The target is a DUF2384 domain-containing protein from Rhodospirillales.

Target sequence: MRRPIQSSAPTDAQREATVAKACLRAAEHLGLTNSQLADVIGISESSVSRMGKGAYLLTYGSKQYELALLFLRLFRGLDAILGSDDVASRSWLQSENTSLRGKPIDLILSVTGLNHVADYVDSRRARI

Starting antibody Fv, numbered sequentially along each chain: VH: EVKLVESGGGLVKPGGSLKLSCTASGIDLEGYHMSWVRQIPEKRLEWVASISLDGTIKYPDSVKGRFTISRDNVRNILYLQMSSLRSEDTALYYCARNRGLDYWGQGTLVTVSS VL: DIVMTQAAFSNPVTLGTSASISCRSTKSLLNTLGFPALYWYLQKPGQSPQLLIYQGSNRASGVPDRFSSSGSGTDFTLRISRVEAEDVGVYYCAQSLDGRLTFGGGTKLEIK

Backbone model:
Amino acid sequence: MRRPIQSSAPTDAQREATVAKACLRAAEHLGLTNSQLADVIGISESSVSRMGKGAYLLTYGSKQYELALLFLRLFRGLDAILGSDDVASRSWLQSENTSLRGKPIDLILSVTGLNHVADYVDSRRARI
Amino acid sequence: EVKLVESGGGLVKPGGSLKLSCTASGIDLEGYHMSWVRQIPEKRLEWVASISLDGTIKYPDSVKGRFTISRDNVRNILYLQMSSLRSEDTALYYCARNRGLDYWGQGTLVTVSS
Amino acid sequence: DIVMTQAAFSNPVTLGTSASISCRSTKSLLNTLGFPALYWYLQKPGQSPQLLIYQGSNRASGVPDRFSSSGSGTDFTLRISRVEAEDVGVYYCAQSLDGRLTFGGGTKLEIK
């Protein structure tokens, strides 16, 4: 067997670009406004707008980068269960959830809520 | 206006290989779950491959080990590499978008015959 | 290996009346977020399949409200009120609960 080509670790710039692109796509699928995405990942709405134009990236290792990873974990979990069905994903986010004691769309606007919602979806993803 | 166009079908002998392409316009394939689904005309539909947003790939047992799905995000093309083809692989092959298959191409015919 | 079962033909219907198409699965289709992972497609003669219903009961964009789907875990019904000539074709149910998509055998809608 041929020795696998060992890929180099991504640079910080590559990680930042990948996460920025992924967050914008996830927000689009989930129907988040720029204001909502800004609150979720802990940056200003103007920074979200600049990120959409390629003029802003989340610094690798920052708190905001970590919040973006949590948001992406949530999105991947929803995608695994619901597929690329944007209507179902948006409906779930916007509906009262008795186990979470609130609407996921509101809960993800805080660090504690984002973590709880992401953990909830991950636990549901693991059962499939 | 999303448009998916399949190509690369044709006649091939059993044991042969064929590579199908699905050219997309109106969307970037990188951002979507994509699938290949086949159909004997006016008969059952059968899913044969999928690639998710995160690159996770799945196949049914009927084609696992023989078919390989891939995509070229720069050229915006989805591929299905088929090998060790059998007569029961004869079908019209569609590409389709999303897990719910909300857009379908027109299909490309693969005929596996002596 | 979830098997989806449909009758090959519906009872023939008169234009303007209602038709029902049944689909059964060997396993509950409720996903862990409470949505049925059930889909309905229509394939009109000479065309590619088109999505009618996703996630159990939600109509796809552009699908008239005379199409509806009901049911629960393992038993589902597509209802077509006021059947029109353009509704002729084969209706497929499908599931994608675990990402392994399986289709029913299709039900051909017949007009009297």

All structures and binding outcomes here are computational predictions, and none has been measured.

## Step 1: VL position 33

True or false: changing VL Leu33 to Phe boosts predicted affinity? False; it falls sharply.

This CDR-L1 leucine nestles against the target's Ile81, Leu82, Trp92 and Arg124, a largely hydrophobic patch. With phenylalanine, no reliable model of the complex emerges. The rigid ring may be too bulky for the space. The starting design remains the baseline.

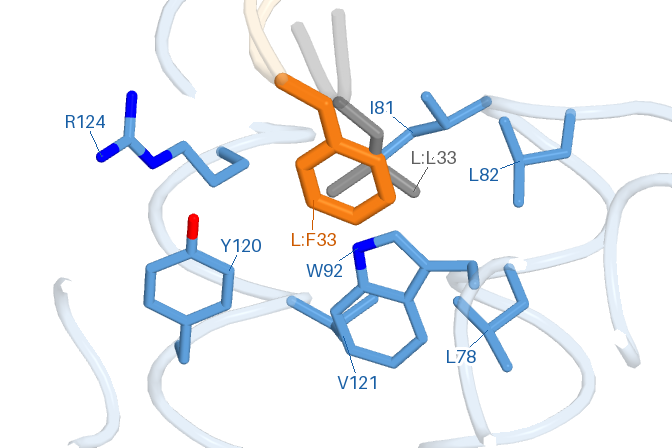
VL Leu33 to Phe, with the old side chain gray, the new one orange, and target residues including Ile81, Leu82 and Trp92 blue. Dashes in these pictures mark polar contacts in a single prediction; the discussion ignores those that don't recur across predictions.

## Step 2: Three loops

Do VH Thr56 to Glu, VH Asn98 to Lys and VL Thr32 to Pro together leave binding better or worse? Better, by prediction.

In CDR-H2, VH Glu56 forms a salt bridge with target Arg125, where threonine had no steady partner. In CDR-H3, VH Lys98 stays against target Ser84 and adds a hydrogen bond to its backbone. VL Pro32 gives up threonine's hydrogen bonds to target Arg124 but gains nonpolar contact with Ile81 and Ile128. Any of these could contribute, and all three join the baseline.

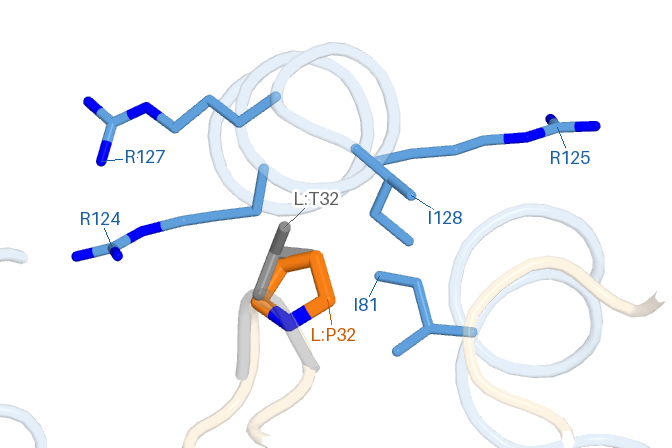
VL Thr32 to Pro near target Ile81, Arg124 and Ile128.

## Step 3: Prolines in VH

Will a variant with VH Gly31 to Pro and VH Leu53 to Pro bind worse? Yes, it is predicted to bind far worse.

In the baseline, the VH Gly31 backbone hydrogen-bonds to target His29, and VH Leu53 rests on target Phe75 and Asp79. The variant cannot be placed on the target with confidence. Proline restricts the backbone and lacks an amide hydrogen, so either change might distort its loop. Neither is kept.

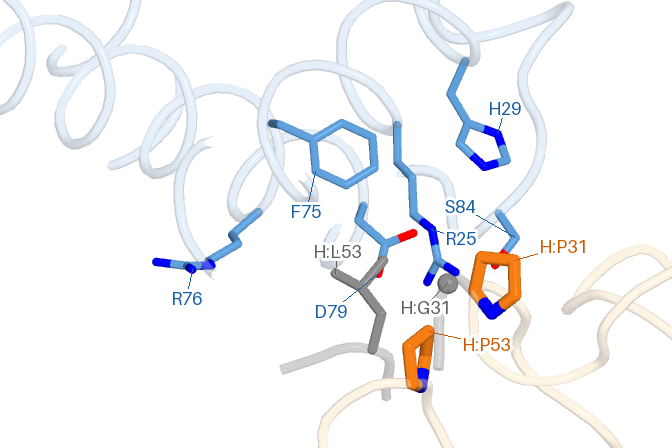
VH Gly31 to Pro and Leu53 to Pro, with target His29, Phe75 and Asp79.

## Step 4: VL position 32

Does VL Pro32 to Gln favor binding or disfavor it? Neither, the prediction suggests.

Glutamine still lies against target Ile81 and Arg124. It loses Ile128, while its backbone gains a hydrogen bond to Arg124, plausibly an even trade. Proline stays.

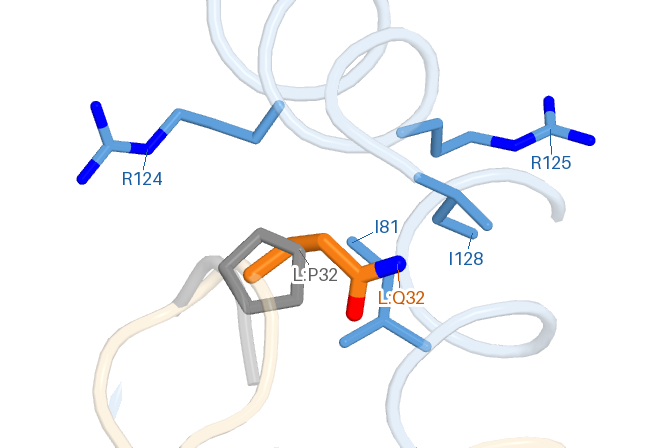
VL Pro32 to Gln beside target Ile81, Arg124 and Ile128.

## Step 5: VH positions 31 and 53

Judge VH Gly31 to Phe with VH Leu53 to Ile: does predicted binding drop? No, it climbs.

VH Phe31 keeps the backbone hydrogen bond to target His29 and lays a ring across Lys21, Ala22 and Arg25. Lysine and arginine have long hydrocarbon stems, so even this charged helix offers a surface for an aromatic group. VH Ile53 retains target Phe75 and Asp79 and adds a backbone hydrogen bond to Asp79. Next door, VH Asp54 gains a salt bridge to target Arg125. Both changes carry forward.

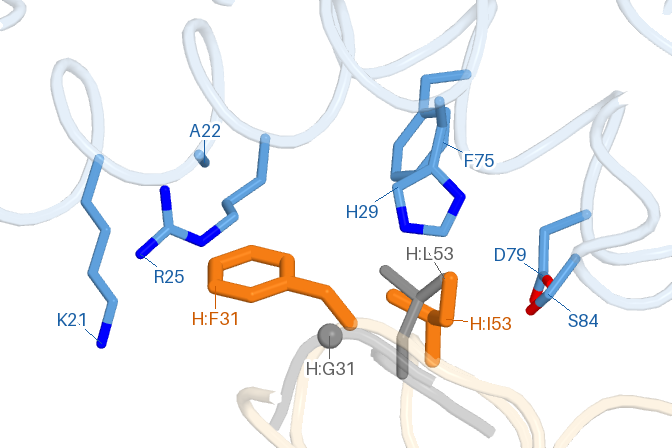
VH Gly31 to Phe and Leu53 to Ile, with target Lys21, Ala22, Arg25, Phe75 and Asp79.

## Step 6: VH position 31

True or false: VH Phe31 to Leu raises affinity? False; computed affinity goes down steeply.

Leucine holds on to target Arg25 and His29 but no longer covers Lys21 or Ala22. Nearby, VH Asp28 loses its salt bridges to target Lys21 and Arg25, and VH His33 slips off target Gly83. Hydrophobicity alone seems insufficient: the broad ring may help seat the whole of CDR-H1. Phenylalanine stays.

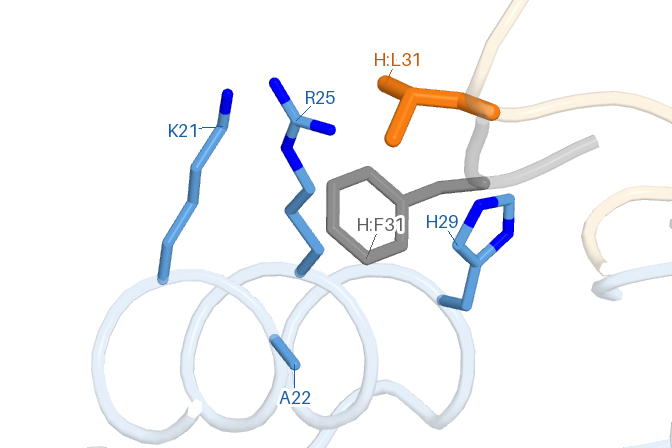
VH Phe31 to Leu against target Lys21, Ala22, Arg25 and His29.

## Step 7: VL position 35

Does VL Phe35 to Leu leave binding better or worse than the baseline? Neither; modelled binding looks about equal.

This CDR-L1 ring sits against target Leu82 and Trp92, whereas leucine only grazes Leu82 and Ala88. The contacts don't explain why the looser fit costs so little. The baseline keeps phenylalanine.

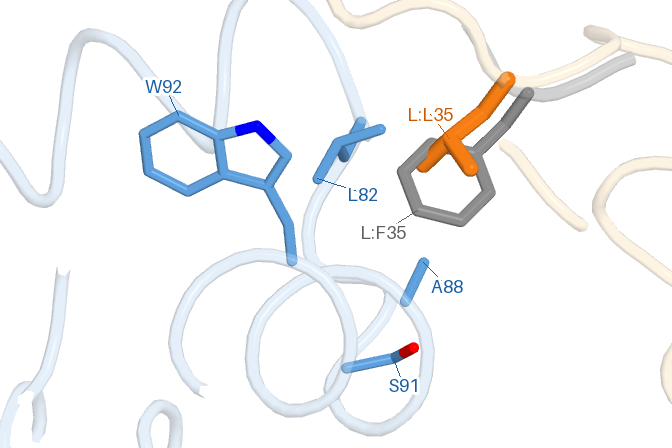
VL Phe35 to Leu near target Leu82, Ala88 and Trp92.

## Step 8: VH position 52

Is the VH Ser52 to Asn variant going to bind worse? No, it is expected to bind better.

Serine in this CDR-H2 position just brushes target Asp79. The longer asparagine also reaches toward Ala80 and Arg125, though only lightly. An amide may suit these polar surroundings, but such faint contacts offer no clear explanation. VH Asn52 enters the baseline.

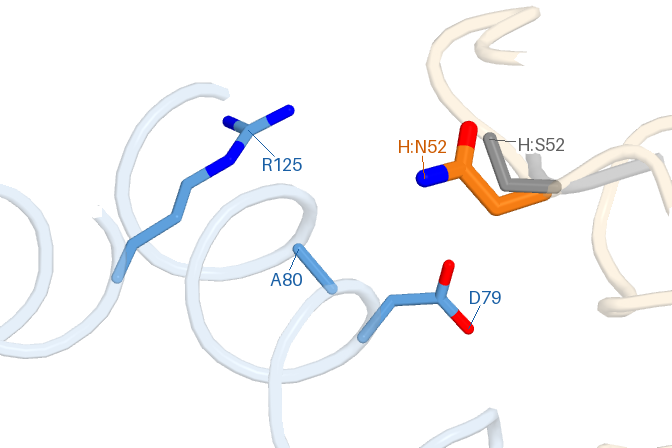
VH Ser52 to Asn with target Asp79, Ala80 and Arg125.

## Step 9: CDR-H2 and CDR-L1

Do VH Lys58 to Tyr and VL Pro32 to Ser help or hinder? Neither, it seems; predicted binding is about the same.

VH Tyr58 reaches target Ile128, where lysine made no lasting contact. VL Ser32 lets go of that same isoleucine but adds a hydrogen bond to the backbone of target Arg124. The gains and losses may cancel, and neither change is adopted.

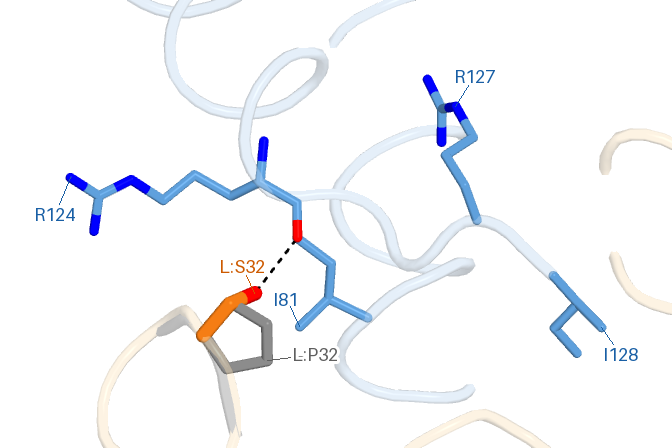
VL Pro32 to Ser near target Arg124 and Ile128.

## Step 10: VH positions 32 and 33

Consider VH Tyr32 to Asp with VH His33 to Trp: does binding drop? Yes, it is predicted to.

VH Tyr32 leans on target His29, which the short aspartate hardly reaches. VH Trp33 preserves histidine's contacts with target Gly83 and Ser84 and adds Ala80, while VH Asp54 gains a salt bridge to target Arg76. Losing the tyrosine ring, or fitting a bulky indole beside the target loop, may outweigh those additions. Both changes are dropped.

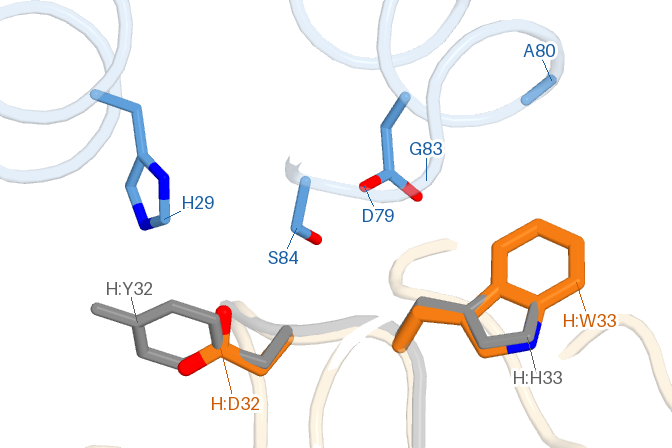
VH Tyr32 to Asp and His33 to Trp, with target His29, Ala80, Gly83 and Ser84.

## Step 11: CDR-H2 and CDR-L3

True or false: VH Asp54 to Gly plus VL Leu97 to Ile boosts affinity? True, predicted affinity goes up.

Glycine surrenders aspartate's salt bridge to target Arg125 and only skims Arg76 and Asp79. At VL 97, both side chains scarcely meet target Ile128. The contacts don't account for the gain, although glycine's flexibility might let CDR-H2 relax. Both changes join the baseline, with neither tested alone.

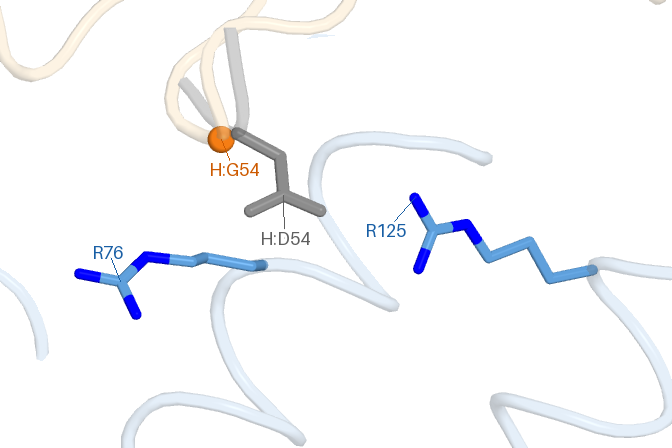
VH Asp54 to Gly near target Arg76 and Arg125.

## Step 12: VH positions 33 and 54

Is binding better or worse with VH His33 to Trp and VH Gly54 to Glu? Much worse, according to the prediction.

Tryptophan adds contact with target Asp79 and Ala80, and glutamate lies along target Arg76 while pairing with Arg125. Nothing in those contacts explains the loss. Both variants containing VH Trp33 fare poorly, hinting that it is too large, but each carries a second change. The baseline stands.

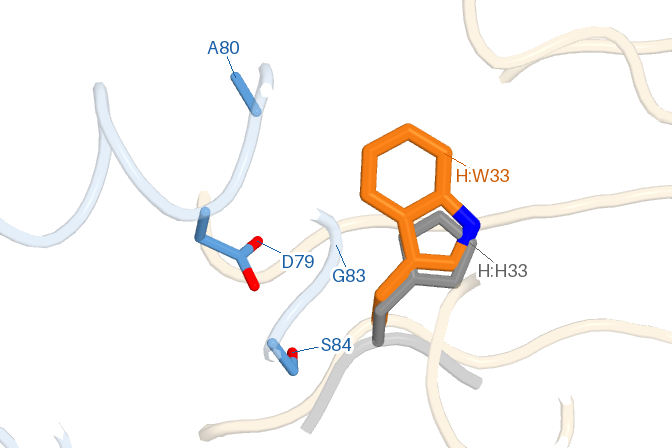
VH His33 to Trp beside target Asp79, Ala80, Gly83 and Ser84.

## Step 13: CDR-H1, CDR-H2 and CDR-L3

Will VH Phe31 to Tyr, VH Gly54 to Asp and VL Ile97 to Ser make the antibody bind worse? No, it is modelled to bind about equally.

Tyrosine reproduces phenylalanine's contacts with target Lys21, Ala22, Arg25 and His29, consistent with the ring being what matters. VH Asp54 recovers its salt bridge to target Arg125, and VL Ser97 remains at the fringe of target Ile128. Glycine at VH 54 thus looks dispensable, at least in this combination. None of the three is retained.

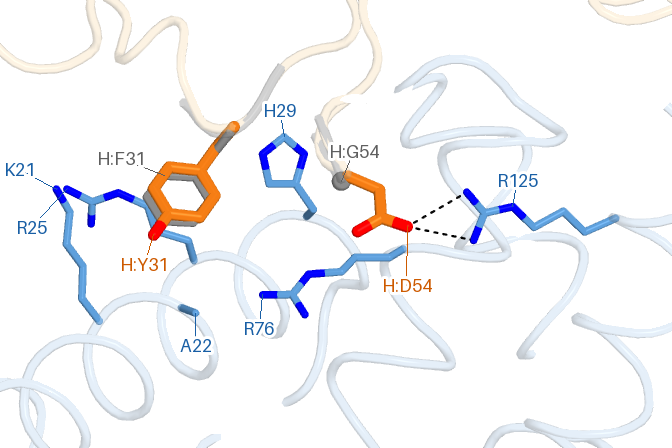
VH Phe31 to Tyr and Gly54 to Asp, with target Lys21, Arg25, Arg76 and Arg125.

## Step 14: Along CDR-H1

Do VH Asp28 to Gly, Phe31 to Glu and Tyr32 to Leu favor binding or disfavor it? They strongly disfavor it in the prediction.

Glycine erases the salt bridges from VH 28 to target Lys21 and Arg25. VH Glu31 makes its own bridge to Arg25 but abandons the ring's hold on Lys21 and Ala22, and VH Leu32 loses target His29. A new charge pair apparently cannot replace so much, and the changes are discarded.

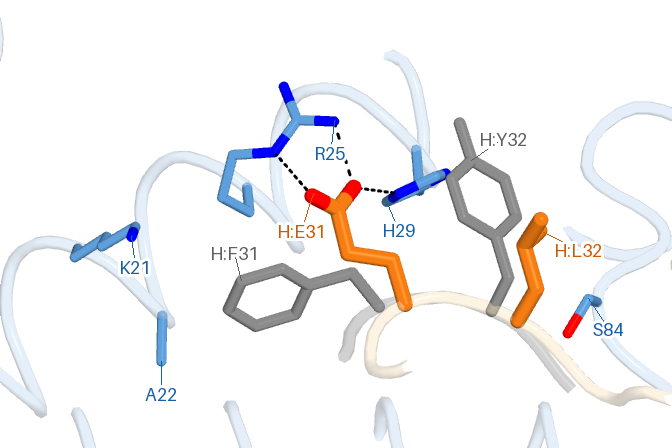
VH Phe31 to Glu and Tyr32 to Leu, with target Lys21, Arg25, His29 and Ser84.

## Step 15: VH positions 30, 33 and 52

Judge VH Glu30 to Asp, His33 to Asn and Asn52 to Lys: does binding drop? Yes, computed binding drops a long way.

VH Asp30 pairs with target Arg25 as well as Lys21, and VH Asn33 swaps histidine's packing for hydrogen bonds to target Asp79, Gly83 and Ser84. VH Lys52, like asparagine, makes only glancing contact. Meanwhile VH Phe31 shifts off target Lys21 and Ala22, and VH Asp28 loses its bridge to Lys21. That disturbance echoes step 6 and may explain the fall. The baseline is unchanged.

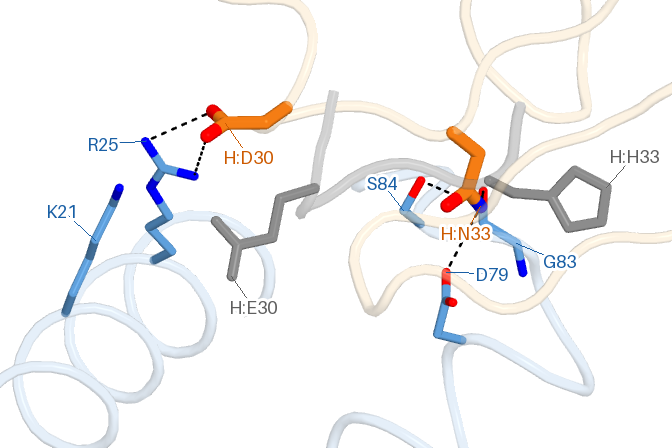
VH Glu30 to Asp and His33 to Asn, with target Lys21, Arg25, Asp79, Gly83 and Ser84.

## Step 16: CDR-H2, CDR-L1 and CDR-L2

True or false: VH Ile53 to Trp, VL Pro32 to Val and VL Gln55 to His increase affinity? False; expected affinity declines.

Tryptophan spreads beyond target Phe75 and Asp79 to Arg76 and the helix bearing Ala22, Arg25 and His29. Valine packs much as proline does but loses the backbone hydrogen bond to target Arg124, while histidine gains a hydrogen bond to target Asp85. VL Asn31 also leaves target Ile81. Crowding by tryptophan or a loosened CDR-L1 could be responsible, and all three changes are set aside.

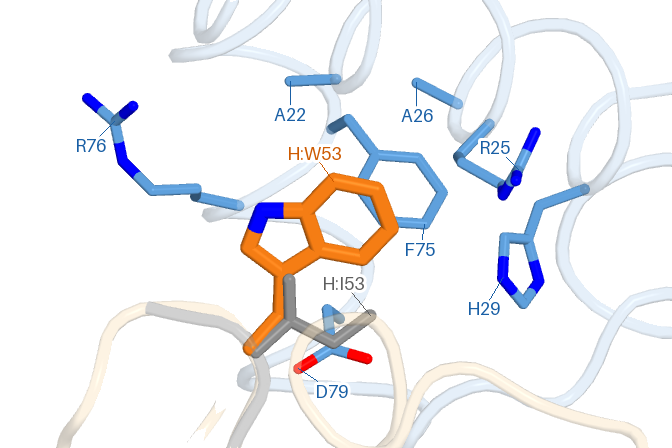
VH Ile53 to Trp among target Arg25, His29, Phe75, Arg76 and Asp79.

## Step 17: VL position 31

Does VL Asn31 to Asp leave binding better or worse? Neither; the prediction is about level.

The two side chains have nearly the same shape and both rest on target Ile81, so charge seems to matter little here. Asparagine stays.

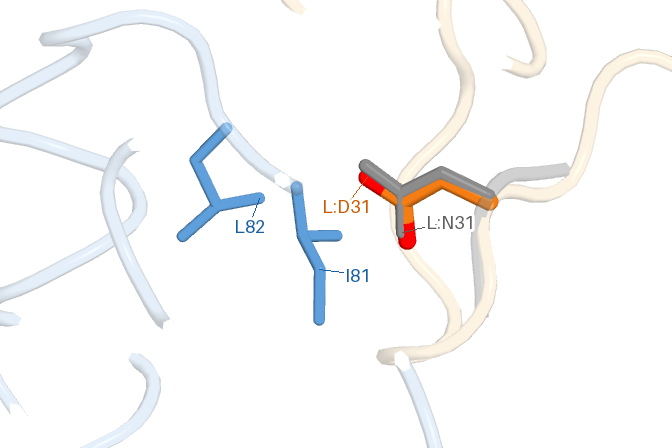
VL Asn31 to Asp beside target Ile81 and Leu82.

## The resulting design

The best design is the baseline from step 11, predicted to bind far better than the start. It carries VH Phe31, Asn52, Ile53, Gly54, Glu56 and Lys98, along with VL Pro32 and Ile97.

Its sequence: VH: EVKLVESGGGLVKPGGSLKLSCTASGIDLEFYHMSWVRQIPEKRLEWVASINIGGEIKYPDSVKGRFTISRDNVRNILYLQMSSLRSEDTALYYCARKRGLDYWGQGTLVTVSS VL: DIVMTQAAFSNPVTLGTSASISCRSTKSLLNPLGFPALYWYLQKPGQSPQLLIYQGSNRASGVPDRFSSSGSGTDFTLRISRVEAEDVGVYYCAQSIDGRLTFGGGTKLEIK

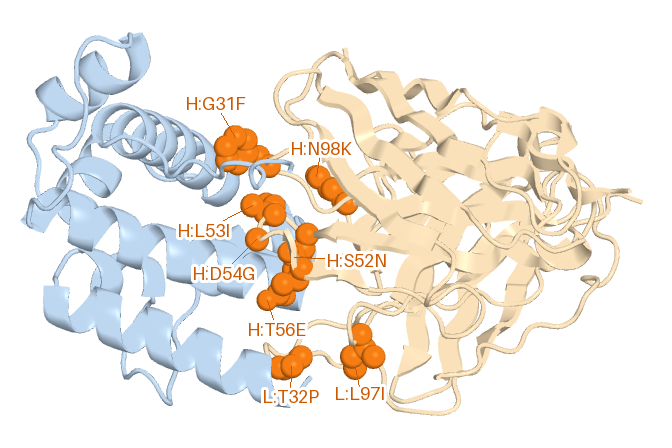
The final complex, with the target pale blue, the binder pale orange and side chains that differ from the start as orange spheres.

## What this target wants

Against the target helix carrying Lys21, Arg25 and His29, the predictions favor an aromatic ring with acidic neighbors. VH 31 suits phenylalanine, and probably tyrosine, while VH Asp28 and Glu30 supply salt bridges and VH Tyr32 covers His29.

Around target Phe75 and Asp79 to Ser84, they favor asparagine at VH 52 alongside a medium-sized hydrophobe such as VH Ile53. VH His33 and Arg99 provide hydrogen bonds, VH Lys98 meets Ser84, and an acid at VH 56 pairs with target Arg125. The hydrophobic patch of target Ile81, Leu82 and Trp92 prefers leucine over phenylalanine at VL 33, while VL 31, 32 and 35 tolerate some variation.

The predictions argue against losing the ring at VH 31 or adding one at VL 33. Tryptophan at VH 33 or 53, replacements for VH Tyr32, and prolines at VH 31 and 53 also look risky, though they appear only in combinations. Extra contacts do not reliably improve predicted binding, so preserve the fit of CDR-H1 and VL Leu33 first.